# Reading a minibinder's interface with ThiS, swap by swap

The target is the thiamine biosynthesis protein ThiS from Pandoraea.

Target sequence: MATVTFAPAIQRHVPVDEQRVDGANVQEVLAQCVAQTPALRGYLFNDQGRLRAHVAVFVDGRLIRDRRTLGDALTGASSVYVAQALSGG

Starting minibinder: SEEYRRKMRQRVADFVRIIREMKRMLAGSSPEEIRREKRRILEFPLENVKDDPEIQRVLREVAERL

Modelled complex:
Amino acid sequence: MATVTFAPAIQRHVPVDEQRVDGANVQEVLAQCVAQTPALRGYLFNDQGRLRAHVAVFVDGRLIRDRRTLGDALTGASSVYVAQALSGG
Amino acid sequence: SEEYRRKMRQRVADFVRIIREMKRMLAGSSPEEIRREKRRILEFPLENVKDDPEIQRVLREVAERL
């Protein structure tokens, strides 16, 4: 299971705590987070299902490399940090 | 304006938190790897605010101190 933490900027708008979810890559992990907390969907993804431009995702302290497919691989020990960087509000 | 300054302070605080989290998770990594990742993190917000030179300047200054 990967551990997913959400920065305070997201928590100010969506009541979400740290989550532990299964997934082989970032896409699967974020999909599980949305399944557990549906309100996250609008904060993480646009209407086309793409990661919003102002949402940053980190795996083990490193910014993900593949924002289009979210295909960055994860292990059961991976830590995922999700932040909303810089856009208004 | 006061709203702009409040948003800028929040953006800087979020940026600092992101860098500090990265450093904590990469504490065993070489200084060069940490600098490289810091540069990648900085480049992400600069792309999102490329029409705002004041926030770009502030973020670069903060990154140099971290």

Every structure and binding outcome here is a computer prediction, not a measurement.

## Side chains along the two helices

The first step changes the binder's second helix. Introducing Glu37Asn and Phe44Arg is predicted to lower binding to the target. In the starting design, Glu37 rests against target Arg62 and hydrogen-bonds to the backbone of Leu63, while Phe44 nestles among target Val55, Ala56, Leu63, Arg67 and Ala85.

The variant cannot be placed reliably on ThiS. A positive charge probably suits that largely greasy patch poorly, but either swap could be responsible. The starting design remains the current lead.

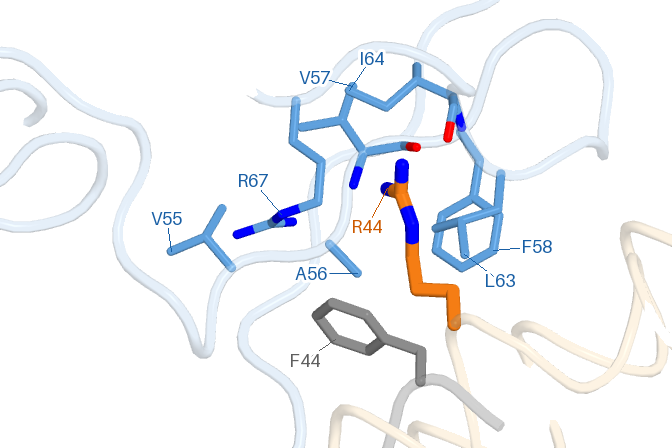
Phe44Arg, laid onto the earlier pose, with the old side chain in gray, the new one in orange, and target residues including Val55, Leu63 and Arg67 in blue. Here and below, any dashes link polar atoms that lie close in one sampled model; the text goes by what most predictions agree on, which may be fewer bonds.

Following Arg11Ile in the binder's first helix, the complex shows impaired predicted binding. Arg11 lies against target Leu86, which might seem a natural partner for isoleucine. Yet the variant has no trustworthy modelled arrangement, so there are no new contacts to explain the drop. Arginine stays.

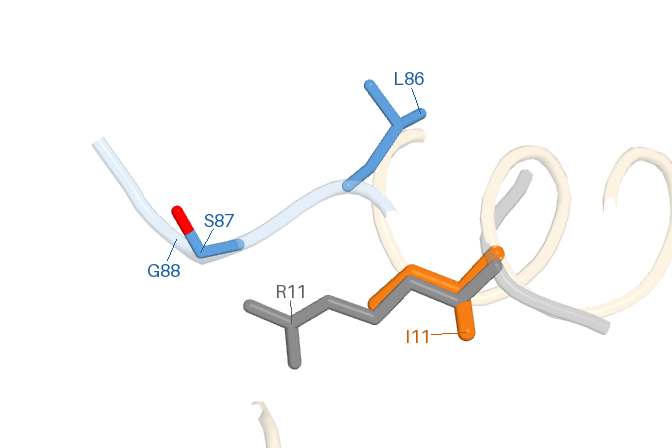
Arg11Ile beside target Leu86, Ser87 and Gly88.

The Met22Thr variant looks like a worse binder than the current lead in the prediction. Met22, on the first helix, only grazes target Gly61, and the variant's placement is again uncertain. So light a contact explains little. Threonine is shorter and branches close to the backbone, which may unsettle the binder's own helix. The swap is dropped.

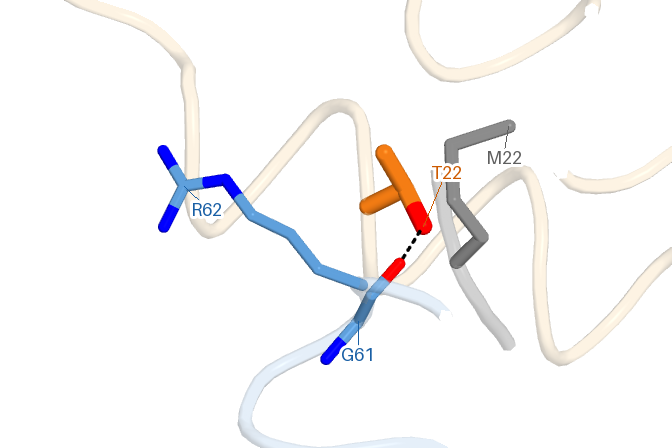
Met22Thr near target Gly61 and Arg62.

Introducing Arg11Met and Asp14Met is expected to leave binding about where it was. On the first helix, position 11 shifts from target Leu86 to Ala85. Position 14, which only brushed target Ala9, Arg12 and Gln84, now leans on Ala83. Elsewhere, binder Lys7 picks up target Leu86, while binder Gln10 and Arg17 lose their partners. Gains and losses seem to cancel, and neither swap is kept.

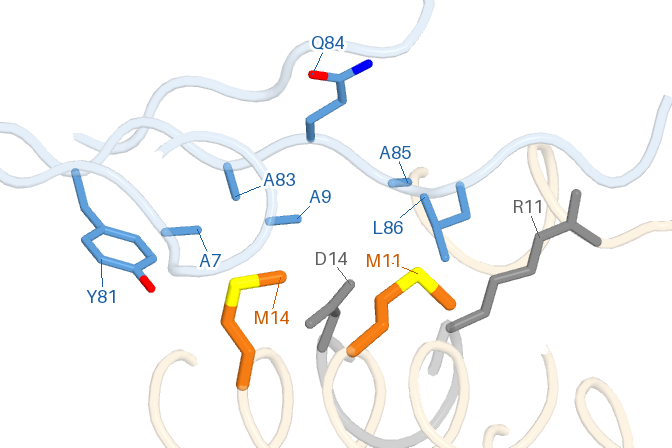
Arg11Met and Asp14Met with target Ala83, Gln84, Ala85 and Leu86.

## Around target Phe58 and Ala85

Following Ile18Ala and Pro45Phe, one on each helix, the complex shows greatly improved predicted binding. Ile18 touched target Phe58 and Ala83, and the smaller alanine keeps only Phe58. At position 45, proline's contact with target Leu86 gives way to a phenyl ring against Ala85, which binder Asn48 now reaches too.

Proline lacks the backbone NH that helices use for hydrogen bonding, so replacing it may steady the second helix while adding nonpolar surface. This step cannot divide the credit, however. Both swaps enter the current lead.

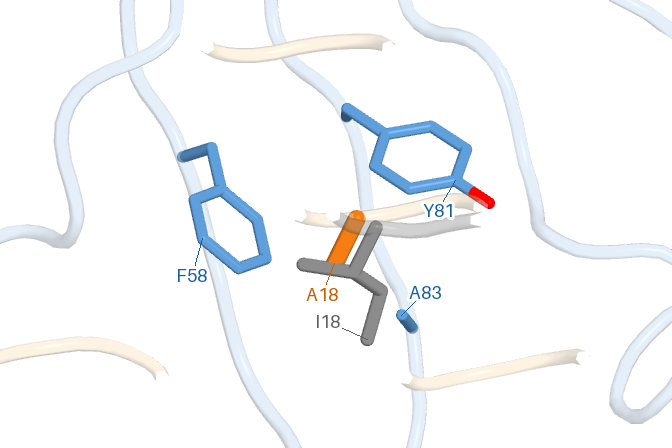
Ile18Ala facing target Phe58, Tyr81 and Ala83.

The Asn48Ile variant is modelled as neither a better nor a worse binder than the current lead. Asn48, on the second helix, hydrogen-bonds to the backbone of target Ala53 and touches His54 and Ala85. Isoleucine cannot make that bond, and it sits against His54 and Leu86. Trading a polar contact for a greasy one appears to come out even, so Asn48 stays.

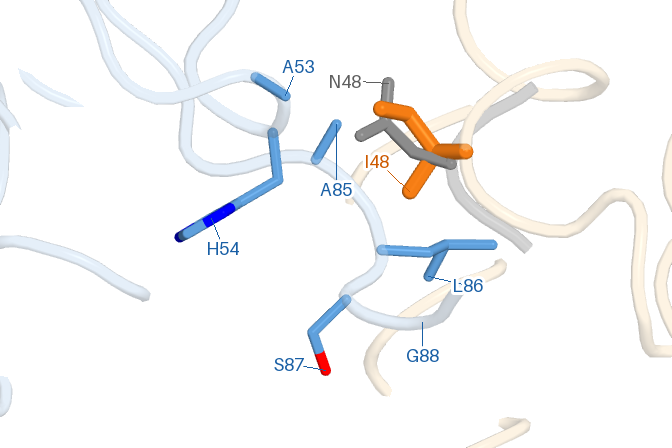
Asn48Ile among target Ala53, His54, Ala85 and Leu86.

Introducing Phe45His is predicted to weaken binding. Both rings meet target Ala85, but with histidine, neighbouring binder Phe44 loses touch with target Leu63, even as binder Glu37 regains a hydrogen bond to that residue's backbone. The methyl group of Ala85 plausibly prefers the larger, less polar ring. The current lead keeps Phe45.

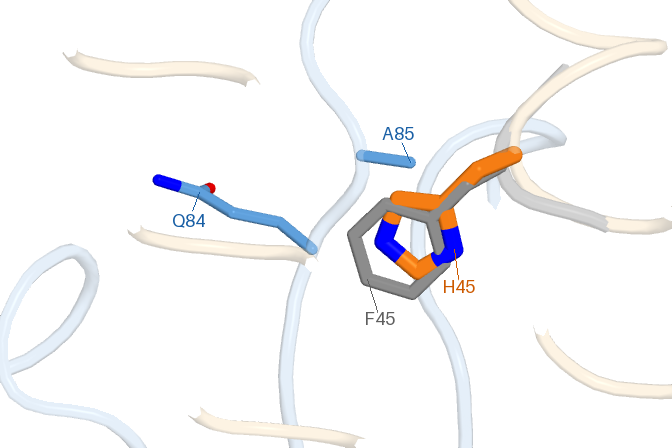
Phe45His next to target Gln84 and Ala85.

## The target's C-terminal tail

Following Asp14Asn, the complex shows improved binding in the prediction. Aspartate made only glancing contact with target Ala9 and Gln84, whereas asparagine hydrogen-bonds to the backbone of Leu86. More of the first helix engages the tail as well: binder Lys7 and Gln10 meet target Ser87, and Gln10 bonds to the backbone of Gly88.

Asparagine's amide can donate a hydrogen bond, unlike charged aspartate or the methionine tried earlier, which may explain its advantage. Asn14 is carried forward.

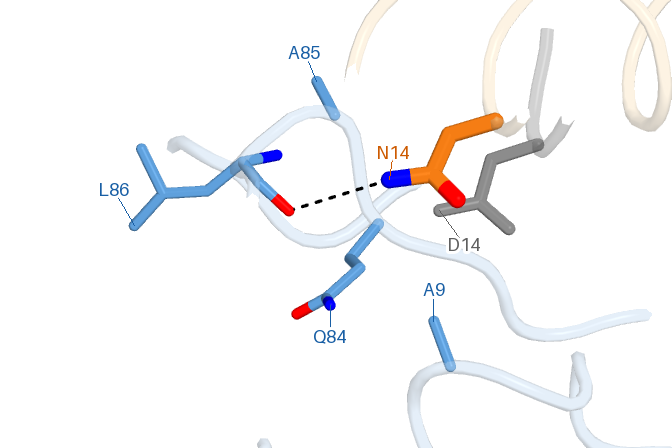
Asp14Asn with target Ala9, Gln84, Ala85 and Leu86.

## The loop around target Leu63

The variant carrying Met25Lys and Arg40Glu is predicted to be a worse binder than the current lead. On the first helix, Lys25 keeps methionine's contacts with target Asp60 and Gly61 and adds a hydrogen bond to Ser79. On the second, Arg40 lay against target Leu63 and bonded to the backbone of Leu63 and Ile64, but glutamate hardly reaches Leu63.

Reversing the charge might look attractive with target Arg65 nearby. The lost backbone bonds probably matter more, although the paired swaps leave that open. Neither is kept.

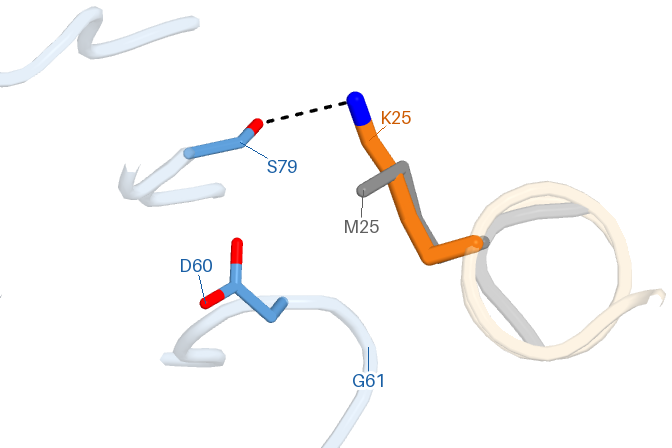
Met25Lys near target Asp60, Gly61 and Ser79.

Introducing Arg17Ala and Arg40Tyr lowers computed binding. Shortening position 17 on the first helix removes its contact with target Pro8 and leaves a faint one with Tyr81. Tyr40 settles against target Arg65 but does not replace arginine's bonds to the loop backbone. Either loss could contribute, and the current lead is unchanged.

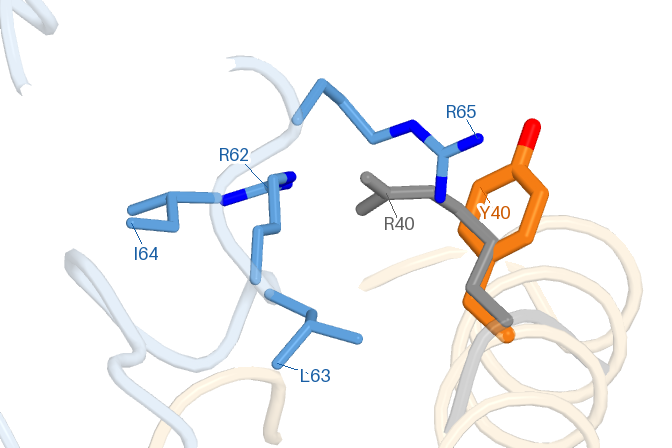
Arg40Tyr alongside target Arg62, Leu63, Ile64 and Arg65.

Following Arg40Ala alone, the complex shows severely impaired predicted binding. Alanine just skims target Leu63, and position 40's bonds to the Leu63 and Ile64 backbone vanish. Binder Glu37 picks up a bond to that backbone without rescuing the result.

This step isolates Arg40. Its long reach and hydrogen-bond donors seem to outweigh any repulsion from target Arg65, a reading that also fits the glutamate and tyrosine variants. Arg40 stays.

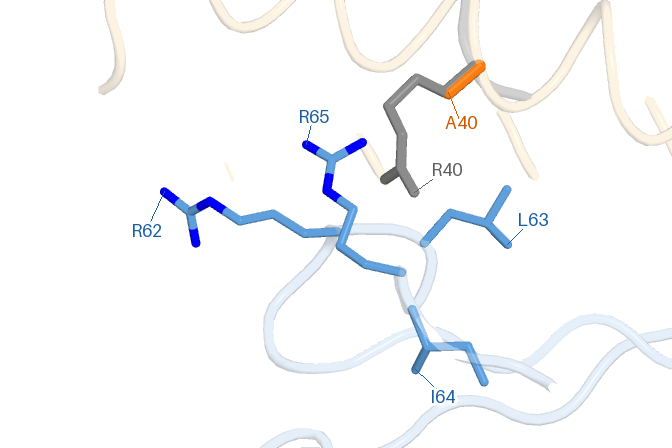
Arg40Ala beside the target stretch from Arg62 to Arg65.

The Phe44Tyr variant looks like a weaker binder than the current lead when modelled. Tyrosine adds hydrogen bonds to the backbone of target Ala53 and Val55 and still touches Ala56, Leu63 and Ala85, but it gives up phenylalanine's snug fit against His54, Val55 and Arg67. Binder Gln10 and Asn14 also lose their bonds to the tail. Accommodating the hydroxyl may shift the binder enough to cost more than it gains, and Phe44 is retained.

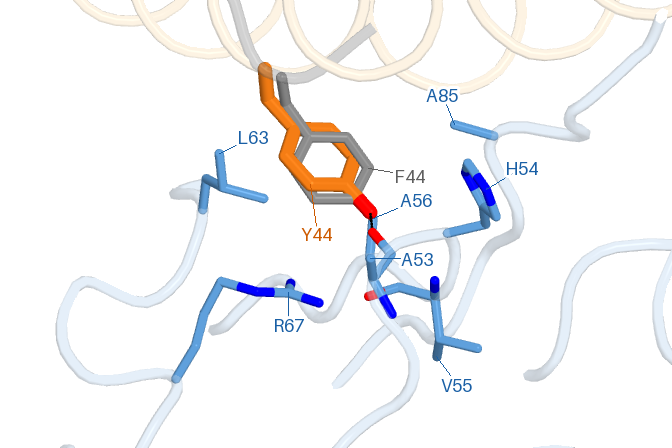
Phe44Tyr among target Ala53, Val55, Ala56, Leu63 and Ala85.

## The first helix, facing the tail and strands

Introducing Lys7Asn and Arg11Asp is predicted to leave binding essentially intact. Position 7 lets go of target Ser87 and only brushes Gly88 and Gly89. Asp11 keeps arginine's contact with target Leu86 and now hydrogen-bonds to the backbone of Ser87. That may offset the tail bonds lost by binder Gln10 and Asn14. The pair is not adopted.

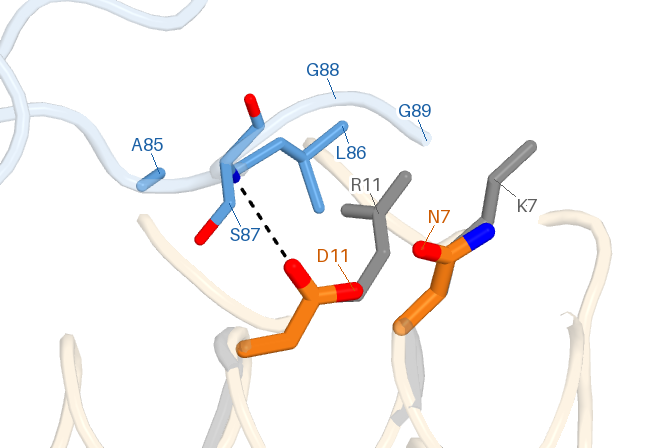
Lys7Asn and Arg11Asp along target Ala85 through Gly89.

Following Lys7Asn by itself, the complex shows about the same computed binding. The contact with target Ser87 again disappears, leaving a slight touch on Gly89. Lysine's contribution therefore seems small, though with nothing gained it stays in the current lead.

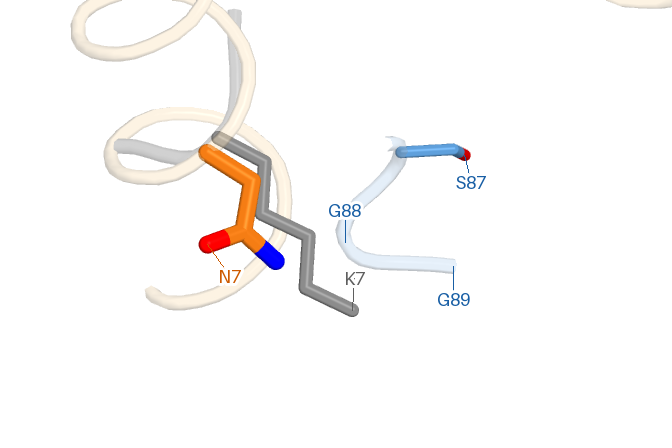
Lys7Asn near target Ser87, Gly88 and Gly89.

The Glu21Tyr variant looks like a better binder than the current lead in the prediction. Glutamate rested only against target Tyr81. Tyrosine keeps that contact, extends to Phe58 and Gly61, and hydrogen-bonds to the Gly61 backbone and to both the backbone and side chain of Ser79.

This site seems to use the whole tyrosine, offering aromatic neighbours for the ring and polar partners for the hydroxyl. Tyr21 joins the current lead.

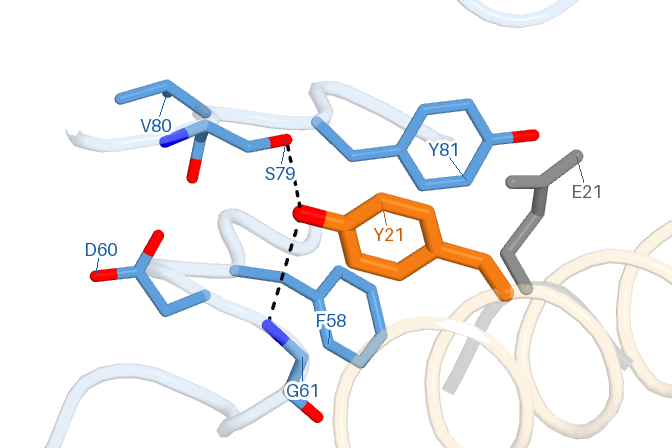
Glu21Tyr with target Phe58, Gly61, Ser79 and Tyr81.

Introducing Arg11Lys is expected to leave binding much as it is. Lysine, also long and positive, lies against target Leu86 and Ser87 just as arginine does, and Arg11 is kept. Since methionine and aspartate were tolerated here in paired swaps, charge seems unimportant. The trouble with isoleucine may instead be its branched shape.

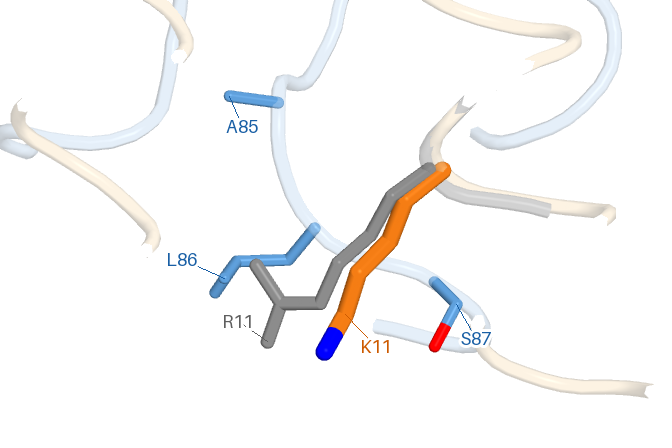
Arg11Lys beside target Ala85, Leu86 and Ser87.

## The whole interface

The best design overall combines Asp14Asn, Ile18Ala, Glu21Tyr and Pro45Phe. It is predicted to bind far better than the start, with a confidently modelled interface.

Final sequence: SEEYRRKMRQRVANFVRAIRYMKRMLAGSSPEEIRREKRRILEFFLENVKDDPEIQRVLREVAERL

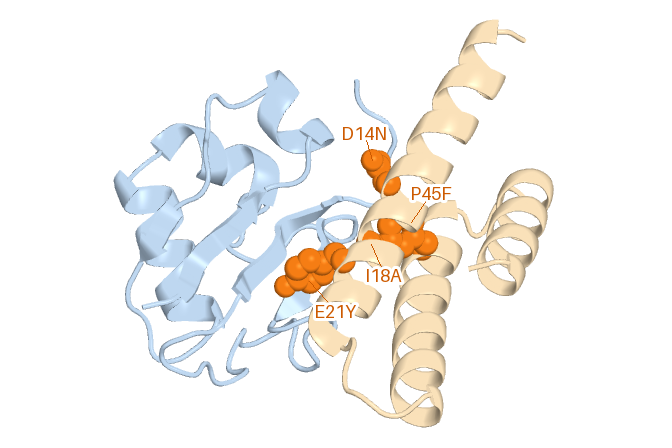
The final complex, with the target in pale blue, the binder in pale orange, and side chains that differ from the start as orange spheres.

On the binder's second helix, the predictions favor arginine at 40 to hold the backbone of target Leu63 and Ile64, despite the like charge nearby. They also favor phenylalanine at both 44 and 45, the first in the patch around target Val55, Ala56 and Leu63, the second against Ala85.

On the first helix, they favor tyrosine at 21, spanning target Phe58, Gly61, Ser79 and Tyr81, and asparagine at 14, which in the final design bonds to the backbone of target Gln84 and Leu86. Alanine fits at 18, though its own contribution is untested, and methionine is preferred to threonine at 22. Binder positions 7, 11 and 48 leave more room for choice.

The predictions argue against stripping Arg40 of its reach and donors, making the rings at 44 or 45 more polar, and placing isoleucine at 11. Proline at 45 is probably best avoided too. They favor added hydrogen bonds to ThiS where those bonds leave the surrounding contacts in place.